The starting design is an antibody Fv set against a glutaredoxin domain-containing protein. All structures here are computed, so every effect on binding is a prediction rather than a measurement.

Target: MEVNVYSIPTCAWCEKLKTWMKKKKISFIEHDLTESDSARDEMIEKSHQMATPVTIVKFFEEKEEDGEIIKTLVKENVVVGFEEKKLEAALKEE

Starting design: VH: EVQLEESGGGLVTPGGSLRLSCAASGYTFSSYAMSWVRQTPEKRLEWVAFILAKTGTTSYPDTVKGRFTISRDDAKNTLYLQMSSLQSEDTAMYYCTRVDFLSLDYWGRGTTLTVSS VL: QAVVTQESALTTSPGETVTLTCRSSTGDDIENYHPNWVQEKPDHLFTGLIGATNKRNAGVPVRFSGSLIGGKAALTITGAQTEDEAIYFCALHHRNTWVFGGGTKLTVL

Here is the predicted structure of the unmutated complex.
């Protein structure tokens, strides 16, 4: 599972979201939308919104092929805003 | 360098239709979200349409939803606003705006729509 | 859902520091709505000054700054100039929607 948080420094709900994730010991990758055009593009493409915060949770399946482990994306959950119930659901594959 | 030029305004009777155009230059048009904002005779600014780059996702306030359609032609660097079922409350100066991620940074000079009997 | 409220008019003098404010009628966390500041000068000349609370747009003089003060968005002009006489609009953004304030007429005398 890979957790990506898209935020900007002046966003209060972004800070609350990051604090909530740290308190729950959830590892996440932070993307500062003021600093990265590619992060903006991905966030907008996946959420269809110009919004913050956005959380994108990716689930991978590992398969062994020719003695190597291959990771394949199998599910992706997008949560717009700091929505605790939706975030909890997105962090679980159901 | 960034230039936005609106056109297509005019006088329309209630219930009529009109399409506004905005010619953009001086930047990569296809990379930016765009918006239409109007200034009423009372000098109030009202947002009326928004369109994302790439996905083309649109949004509208309830006051114009179902009557106005924003669209873009990235090959021609042109933004459009198709308006129908026009009412007297739609009388305003209409501005094309560029959106640089949460910022309405460049504005055109506006085009006037008058809806009158 | 929000009404955006600004001072109707303010007066300052050249060289003075003036602060314009913007608040939502809900009174909640205005920083979550990414305030913009837009300047209107005569002959319908609109310029976006500040976006995302405090990001100065390209070409905007450094005397313009955006901030959050006590649950309000603020535009501060440090060392006002006579050319800064204009109408200043606050705009709030939420999930691809925008709401504008009524504007503040700034007079520089």
């Amino acid at each position: 599972m890979e957790v990506n948080v898209y935020s900007i420094p002046t966003c209060a709900w972004c800070e609350k979201l990051k604090t909530w994730m740290k308190k729950k010991k959830i590892s996440f990758i932070e993307h500062d939308l003021t600093e990265s055009d590619s992060a903006r593009d991905e966030m907008i493409e996946k959420s269809h919104q110009m919004a913050t915060p956005v959380t994108i949770v990716k689930f991978f399946e590992e398969k062994e092929e020719d003695g190597e482990i291959i990771k394949t994306l199998v599910k992706e959950n997008v949560v717009v805003g700091f929505e605790e119930k939706k975030l909890e659901a997105a962090l679980k594959e159901e | 360098e960034v230039q936005l030029e609106e056109s297509g305004g005019g006088l329309v009777t209630p219930g009529g239709s009109l399409r506004l155009s905005c010619a953009a230059s001086g930047y990569t048009f296809s990379s930016y979200a765009m918006s239409w904002v109007r200034q009423t005779p009372e000098k109030r600014l009202e947002w009326v349409a928004f369109i994302l780059a790439k996905t083309g996702t649109t949004s509208y306030p309830d006051t114009v939803k179902g009557r106005f359609t924003i669209s873009r032609d990235d090959a021609k660097n042109t933004l459009y606003l198709q308006m129908s079922s026009l009412q007297s409350e739609d009388t305003a100066m209409y501005y094309c705006t560029r959106v640089d991620f949460l910022s309405l940074d460049y504005w055109g000079r506006g085009t006037t729509l008058t809806v009158s009997s | 859902q929000a009404v955006v409220t600004q001072e109707s008019a303010l007066t300052t003098s050249p060289g003075e520091t003036v602060t314009l404010t913007c608040r939502s009628s809900t009174g909640d966390d205005i920083e979550n709505y990414h305030p913009n500041w837009v300047q209107e000068k005569p002959d319908h000349l609109f310029t976006g000054l500040i976006g995302a609370t405090n990001k100065r747009n390209a070409g905007v003089p450094v005397r313009f700054s955006g901030s959050l003060i006590g649950g309000k968005a603020a535009l501060t002009i440090t060392g006002a100039q006579t050319e800064d006489e204009a109408i200043y609009f606050c705009a709030l953004h939420h999930r691809n929607t925008w709401v504008f304030g009524g504007g503040t007429k700034l007079t520089v005398l």

Numbering runs sequentially along each chain. Binder residues are marked heavy or light, and unmarked residues belong to the target.

The two chains meet around the target's Met50, which touches heavy Phe50, heavy Leu52, heavy Val99, heavy Phe101 and light His93. Heavy Phe101 also lies against Leu33, Arg40 and Met43, while CDR-H2 covers Ile44 and His48. Light Asn32 hydrogen-bonds to the backbone of Ala12 and Trp13, light His34 to Thr52, and light Asn96 to the backbone of His48 and Met50.

In the first step, binding after heavy p.Asp100Ser + light p.Ile30Gly is predicted to improve. Heavy Ser100 in CDR-H3 gives up a salt bridge with Arg40 and only grazes Met50. In CDR-L1, light Ile30 has no stable contact, whereas the glycine forms a backbone hydrogen bond with Phe82. Added flexibility may let the loop settle there, though neither edit is tested alone. Both enter the working design.

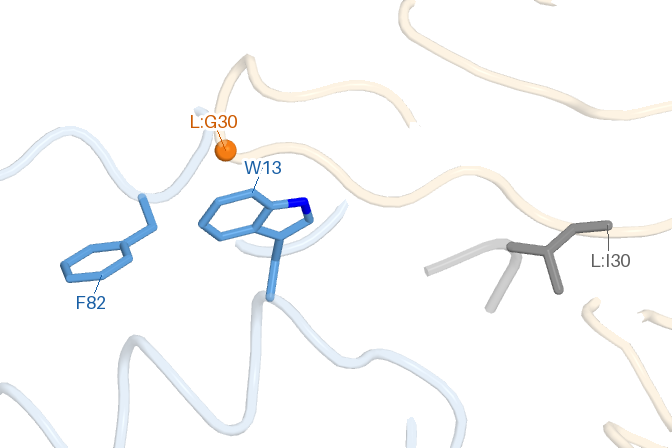
Light p.Ile30Gly by Trp13 and Phe82, with the old binder laid onto the new pose (old side chain gray, new orange, target residues blue). Only one of the repeated predictions is pictured each time, with dashes for its possible hydrogen bonds; the text follows the consensus of the predictions, so the two can differ.

The heavy p.Tyr32Asp + light p.Glu31Asp variant is expected to be better able to bind the target. Heavy position 32 in CDR-H1 makes no lasting contact either way. Light Glu31 rests against Val80 and Gly81, while the shorter aspartate only brushes Trp13, Thr52, Pro53 and Gly81. These contacts do not explain the gain. Both edits are kept.

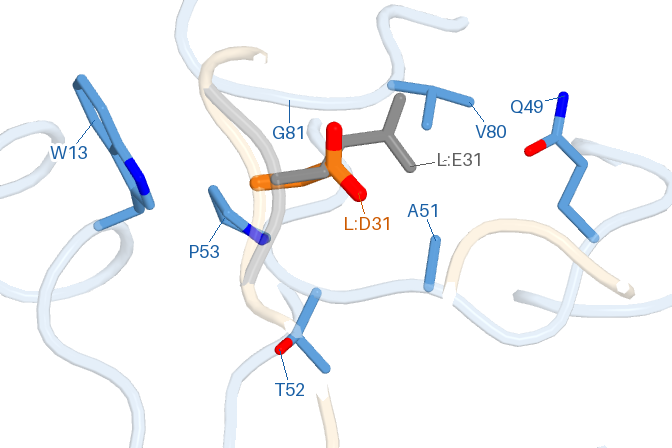
Light p.Glu31Asp with Trp13, Thr52, Pro53, Val80 and Gly81.

If light p.Trp98Phe goes ahead, the working design is predicted to be outperformed. Neither ring at this CDR-L3 position holds a contact with the target, so the smaller one probably acts through its neighbours. Heavy Phe101 gains contact with Met50 and light Asn96 a hydrogen bond to Gln49, while heavy Leu52 leaves Met50 and light Arg95 leaves Gln49. The edit is carried forward.

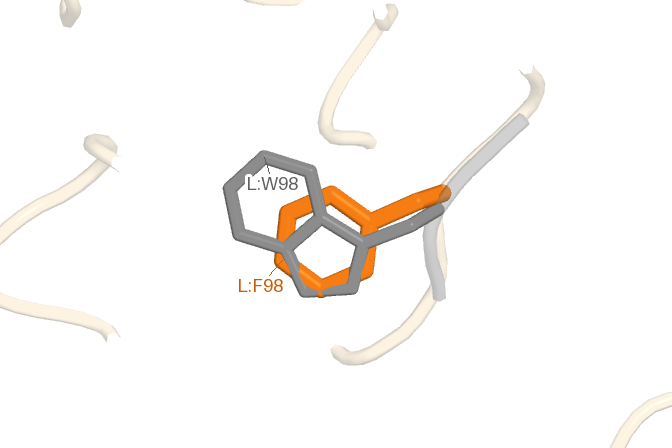
Light p.Trp98Phe, with no target residue near enough to draw.

The light p.His34Tyr + light p.His93Asn variant, modelled with the target, appears a far weaker binder. Light His34 sits against Ile8 and hydrogen-bonds to Thr52, and light His93 touches Met50. The variant cannot be placed reliably, so its contacts are unknown. Tyrosine may crowd the first site, or asparagine underfill the second. Neither is kept.

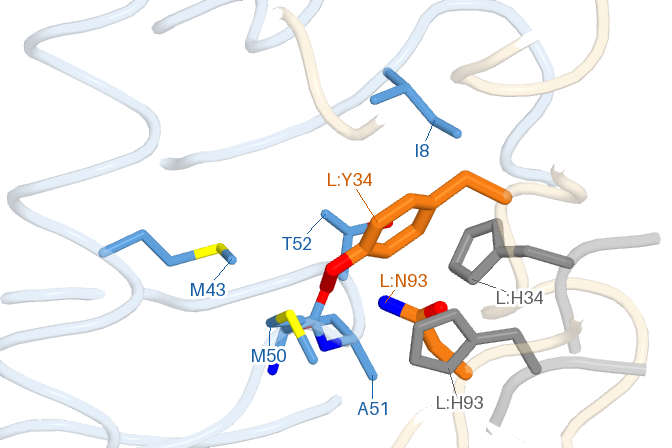
Light p.His34Tyr + light p.His93Asn with Ile8, Met50 and Thr52.

Binding after light p.Gly30Val + light p.Thr53Ser is predicted to deteriorate. The serine in CDR-L2 preserves contact with Thr10, but the valine loses the bond to Phe82, and light Asn32 loses its Cys11 contact and backbone bond to Thr52. A branched residue may restrict the shape of CDR-L1. The pair is dropped.

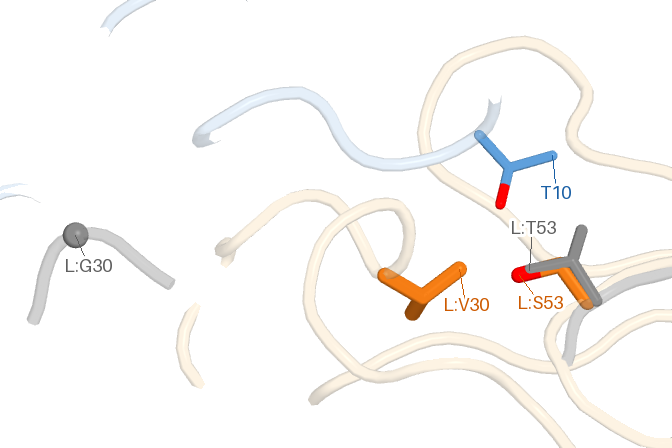
Light p.Gly30Val + light p.Thr53Ser with Thr10, the old binder laid onto the new pose.

Heavy p.Leu52Tyr is expected to leave the antibody much less able to bind. The leucine fits against Ile44 and His48. Tyrosine keeps Ile44 and reaches Gln49 and Met50, even bonding to the Met50 backbone, but heavy Thr55 and heavy Thr57 both lose His48. The larger ring seems to win its new bond at the expense of the rest of CDR-H2. Leucine stays.

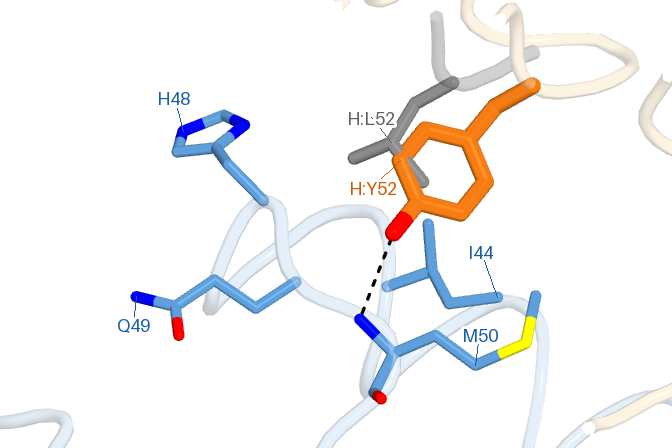
Heavy p.Leu52Tyr among Ile44, His48, Gln49 and Met50.

If light p.Gly30Phe + light p.Asn96Gln goes ahead, the working design is predicted to remain by far the better binder. Phenylalanine forfeits the Phe82 bond. Glutamine still touches Gln49 and bonds to the Met50 backbone, but lacks asparagine's hydrogen bonds to Gln49 and the His48 backbone, perhaps because its amide reaches too far. Either edit could be responsible, and both are set aside.

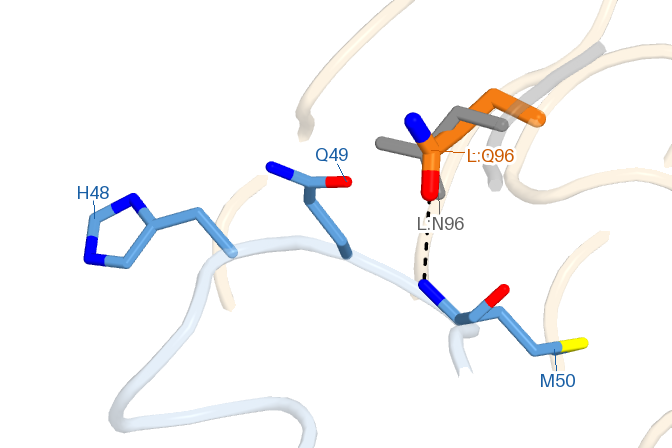
Light p.Asn96Gln beside His48, Gln49 and Met50.

Modelled in the complex, the heavy p.Val99Thr + light p.Gly30Ile variant looks a much weaker binder. Threonine keeps valine's contact with Met50 but brings a hydroxyl to a nonpolar partner. Restoring light Ile30 removes the Phe82 bond, and light Asn32 again loses Cys11 and Thr52. The resemblance to light Val30 suggests the same loop problem, although the heavy edit may contribute. The working design is unchanged.

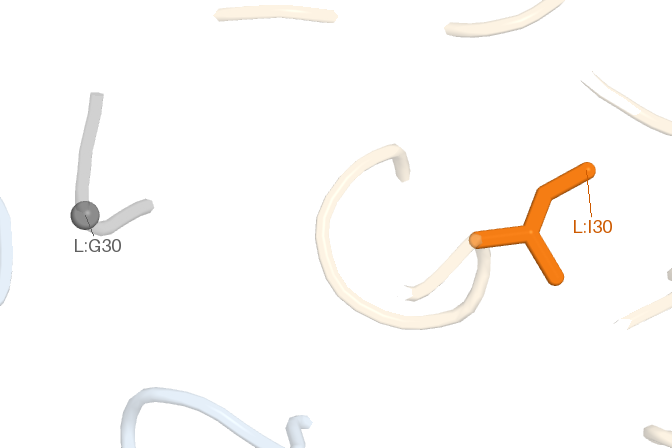
Light p.Gly30Ile, the old binder laid onto the new pose, with no target residue near enough to draw.

In the next step, binding after light p.Gly27Ala + light p.Arg95Lys is predicted to remain comparable. Alanine loses a faint touch on Trp13, and lysine lies against Ala51 where arginine meets Val80. The positive charge is preserved, and one contact may substitute for the other. Neither edit is adopted.

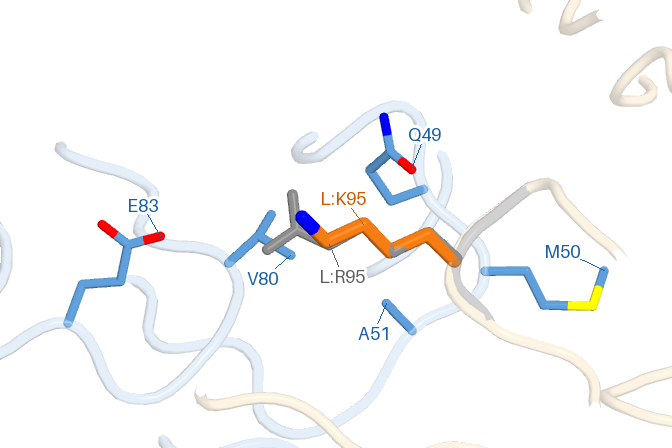
Light p.Arg95Lys with Gln49, Met50, Ala51, Val80 and Glu83.

The heavy p.Phe50Ile variant is expected to be less able to bind. This CDR-H2 phenylalanine only skims Met50 in the working design, and isoleucine has no stable contact. Around it, heavy Leu52 shifts from Ile44 to Met50, heavy Phe101 loses Met50, and light Asn96 loses its bond to Gln49. The ring may brace its neighbours, and it is retained.

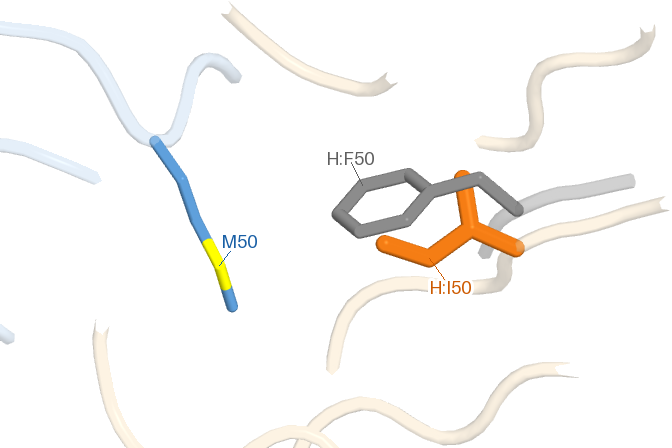
Heavy p.Phe50Ile near the target's Met50.

With heavy p.Ser100Ala + heavy p.Leu102Ile, the working design is predicted to stay far ahead as a binder. Alanine loses serine's slight touch on Met50, and where leucine presses against Met50, isoleucine only grazes it and Ile8. Heavy Phe101 also loses Met50. Other heavy residues gain contact with that methionine, but apparently cannot replace the CDR-H3 fit. Both edits are discarded.

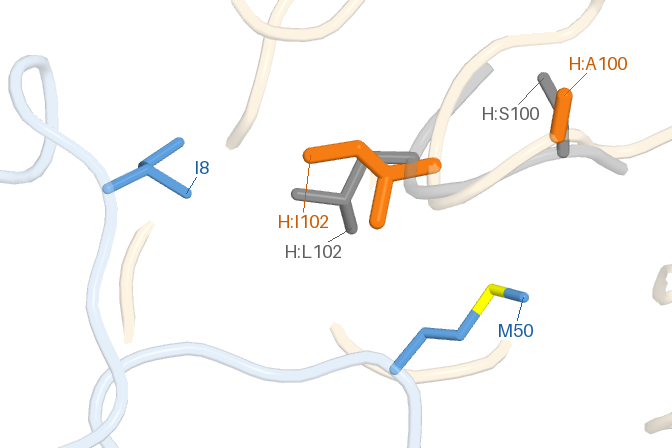
Heavy p.Ser100Ala + heavy p.Leu102Ile with Ile8 and Met50.

The light p.Gly27Met + light p.Asn32Leu variant, as modelled, is seemingly a weaker binder. Methionine finds no lasting partner. Leucine touches Cys11 and Trp13 but loses asparagine's hydrogen bonds to the backbone of Ala12, Trp13 and Thr52. Backbone groups at the start of a helix often need a polar partner, which may explain the cost. The pair is not kept.

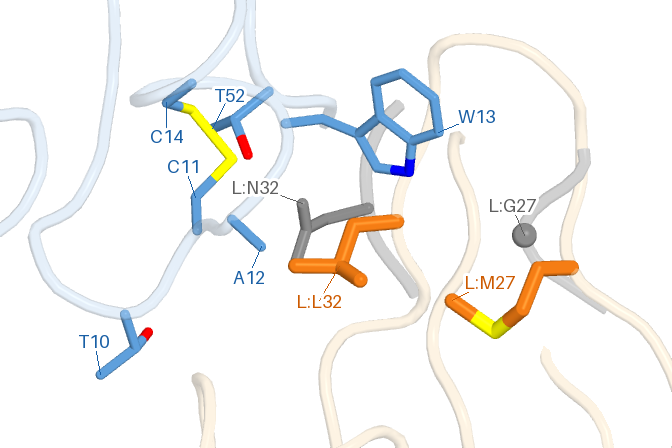
Light p.Gly27Met + light p.Asn32Leu with Cys11, Ala12, Trp13 and Thr52.

Predicted binding after light p.Gly27Thr + light p.Thr53Arg deteriorates. Light position 27 loses its faint contact with Trp13, although light Asp28 now meets that ring. Light Thr53 sits against Thr10, which arginine hardly touches, suggesting that a compact residue fits better. The two effects cannot be separated, and neither edit stays.

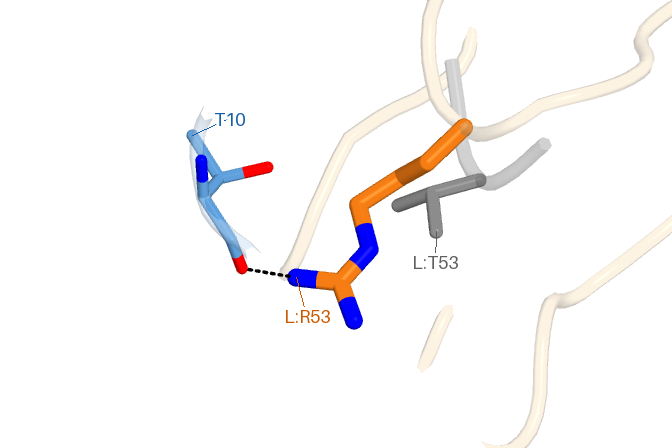
Light p.Thr53Arg beside Thr10.

Heavy p.Phe50Leu is expected to leave the antibody less able to bind. Leucine loses the ring's marginal contact with Met50. As with isoleucine, heavy Leu52 trades Ile44 for Met50 and heavy Phe101 comes off Met50. This strengthens the inference that the ring's shape matters beyond its hydrophobicity. Phenylalanine remains.

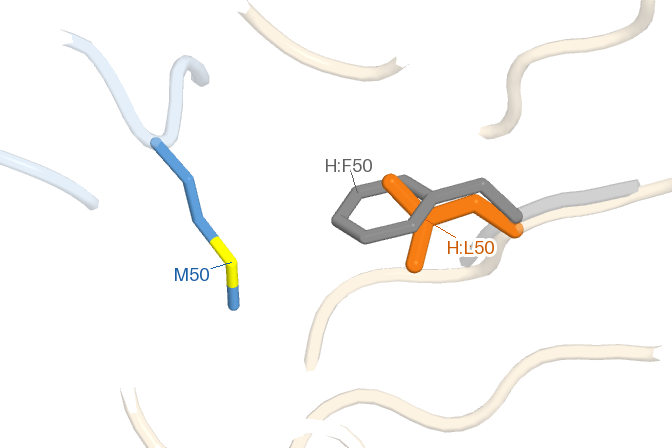
Heavy p.Phe50Leu near the target's Met50.

If heavy p.Phe101Gln goes ahead, the working design is predicted to be much the better binder. The phenylalanine spans Leu33, Arg40, Ile44 and Met50, whereas the glutamine variant has no dependable placement. A flexible polar amide is probably a poor substitute on this largely nonpolar patch. The edit is rejected.

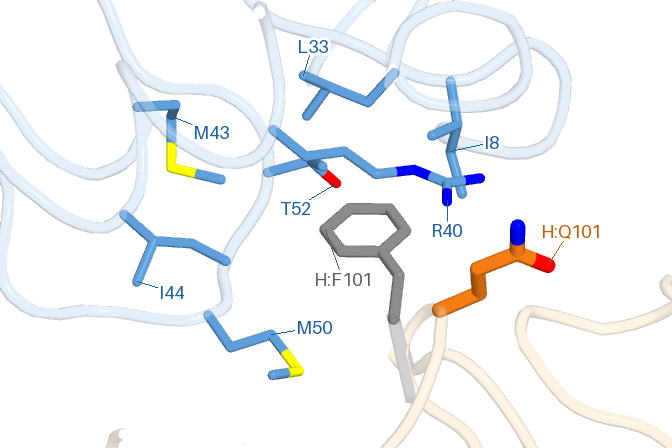
Heavy p.Phe101Gln laid onto the earlier design's pose, with Leu33, Arg40, Met43, Ile44 and Met50.

The heavy p.Ser100Thr + light p.His93Tyr variant, modelled with the target, seems a far weaker binder. Threonine grazes Met50 just as serine does. Tyrosine keeps histidine's contact with Met50 and adds a bond to its backbone, while light Asn96 loses its bond to Gln49. Crowding is possible, but the contacts do not account for so large a drop. Neither edit is taken up.

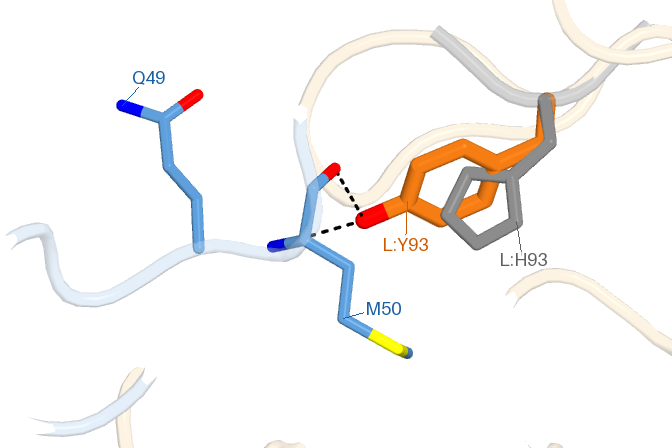
Light p.His93Tyr beside Gln49 and Met50.

Binding after heavy p.Thr57Ile + light p.Gly30Asn is predicted to stay about the same. Isoleucine still touches His48 but loses threonine's hydrogen bond to it. Asparagine retains glycine's backbone bond to Phe82, adds hydrogen bonds to that backbone and to Glu83, and lies against Trp13 and Gly81. Gains in CDR-L1 may offset losses at His48 and elsewhere. The working design stands.

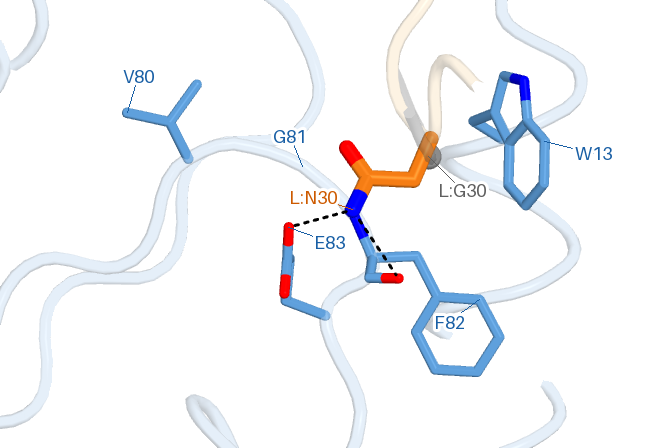
Light p.Gly30Asn with Trp13, Val80, Gly81, Phe82 and Glu83.

The best design overall comes from the third step and is predicted to bind far better than the start. It carries heavy p.Tyr32Asp + heavy p.Asp100Ser + light p.Ile30Gly + light p.Glu31Asp + light p.Trp98Phe.

Final design: VH: EVQLEESGGGLVTPGGSLRLSCAASGYTFSSDAMSWVRQTPEKRLEWVAFILAKTGTTSYPDTVKGRFTISRDDAKNTLYLQMSSLQSEDTAMYYCTRVSFLSLDYWGRGTTLTVSS VL: QAVVTQESALTTSPGETVTLTCRSSTGDDGDNYHPNWVQEKPDHLFTGLIGATNKRNAGVPVRFSGSLIGGKAALTITGAQTEDEAIYFCALHHRNTFVFGGGTKLTVL

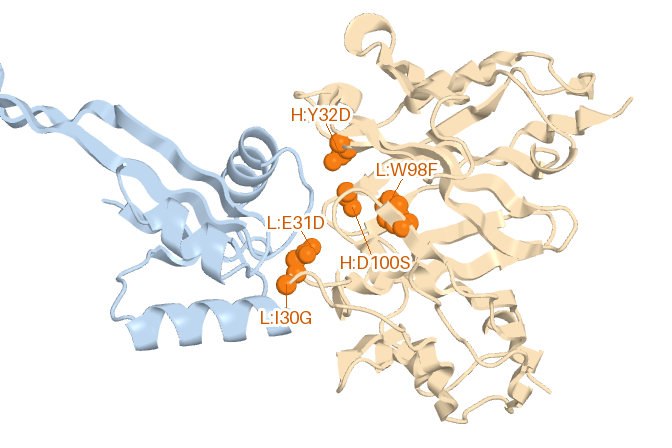
The whole final complex, target pale blue and binder pale orange, with side chains that differ from the start as orange spheres.

The predictions favor a close, mostly nonpolar enclosure of Met50 by heavy Val99, heavy Phe101, heavy Leu102 and light His93. Single edits support phenylalanine at heavy positions 50 and 101 and light position 98, and leucine at heavy position 52. Alongside, heavy Thr55 and heavy Thr57 hold His48, and heavy Lys54 pairs with Asp41 and Glu45.

On the light chain they favor compact polar side chains, although this evidence comes from paired edits: light Asn32 and light Asn96 for the target's backbone, light His34 for Thr52, and light Thr53 against Thr10. Light position 30 bonds to Phe82 as glycine or asparagine, both tolerant of unusual backbone angles, but not as valine, isoleucine or phenylalanine. The changes to avoid, on these predictions, are a bulky hydrophobic residue there, loss of the backbone-binding asparagines, and added bulk or polarity around Met50, even when it brings a new hydrogen bond.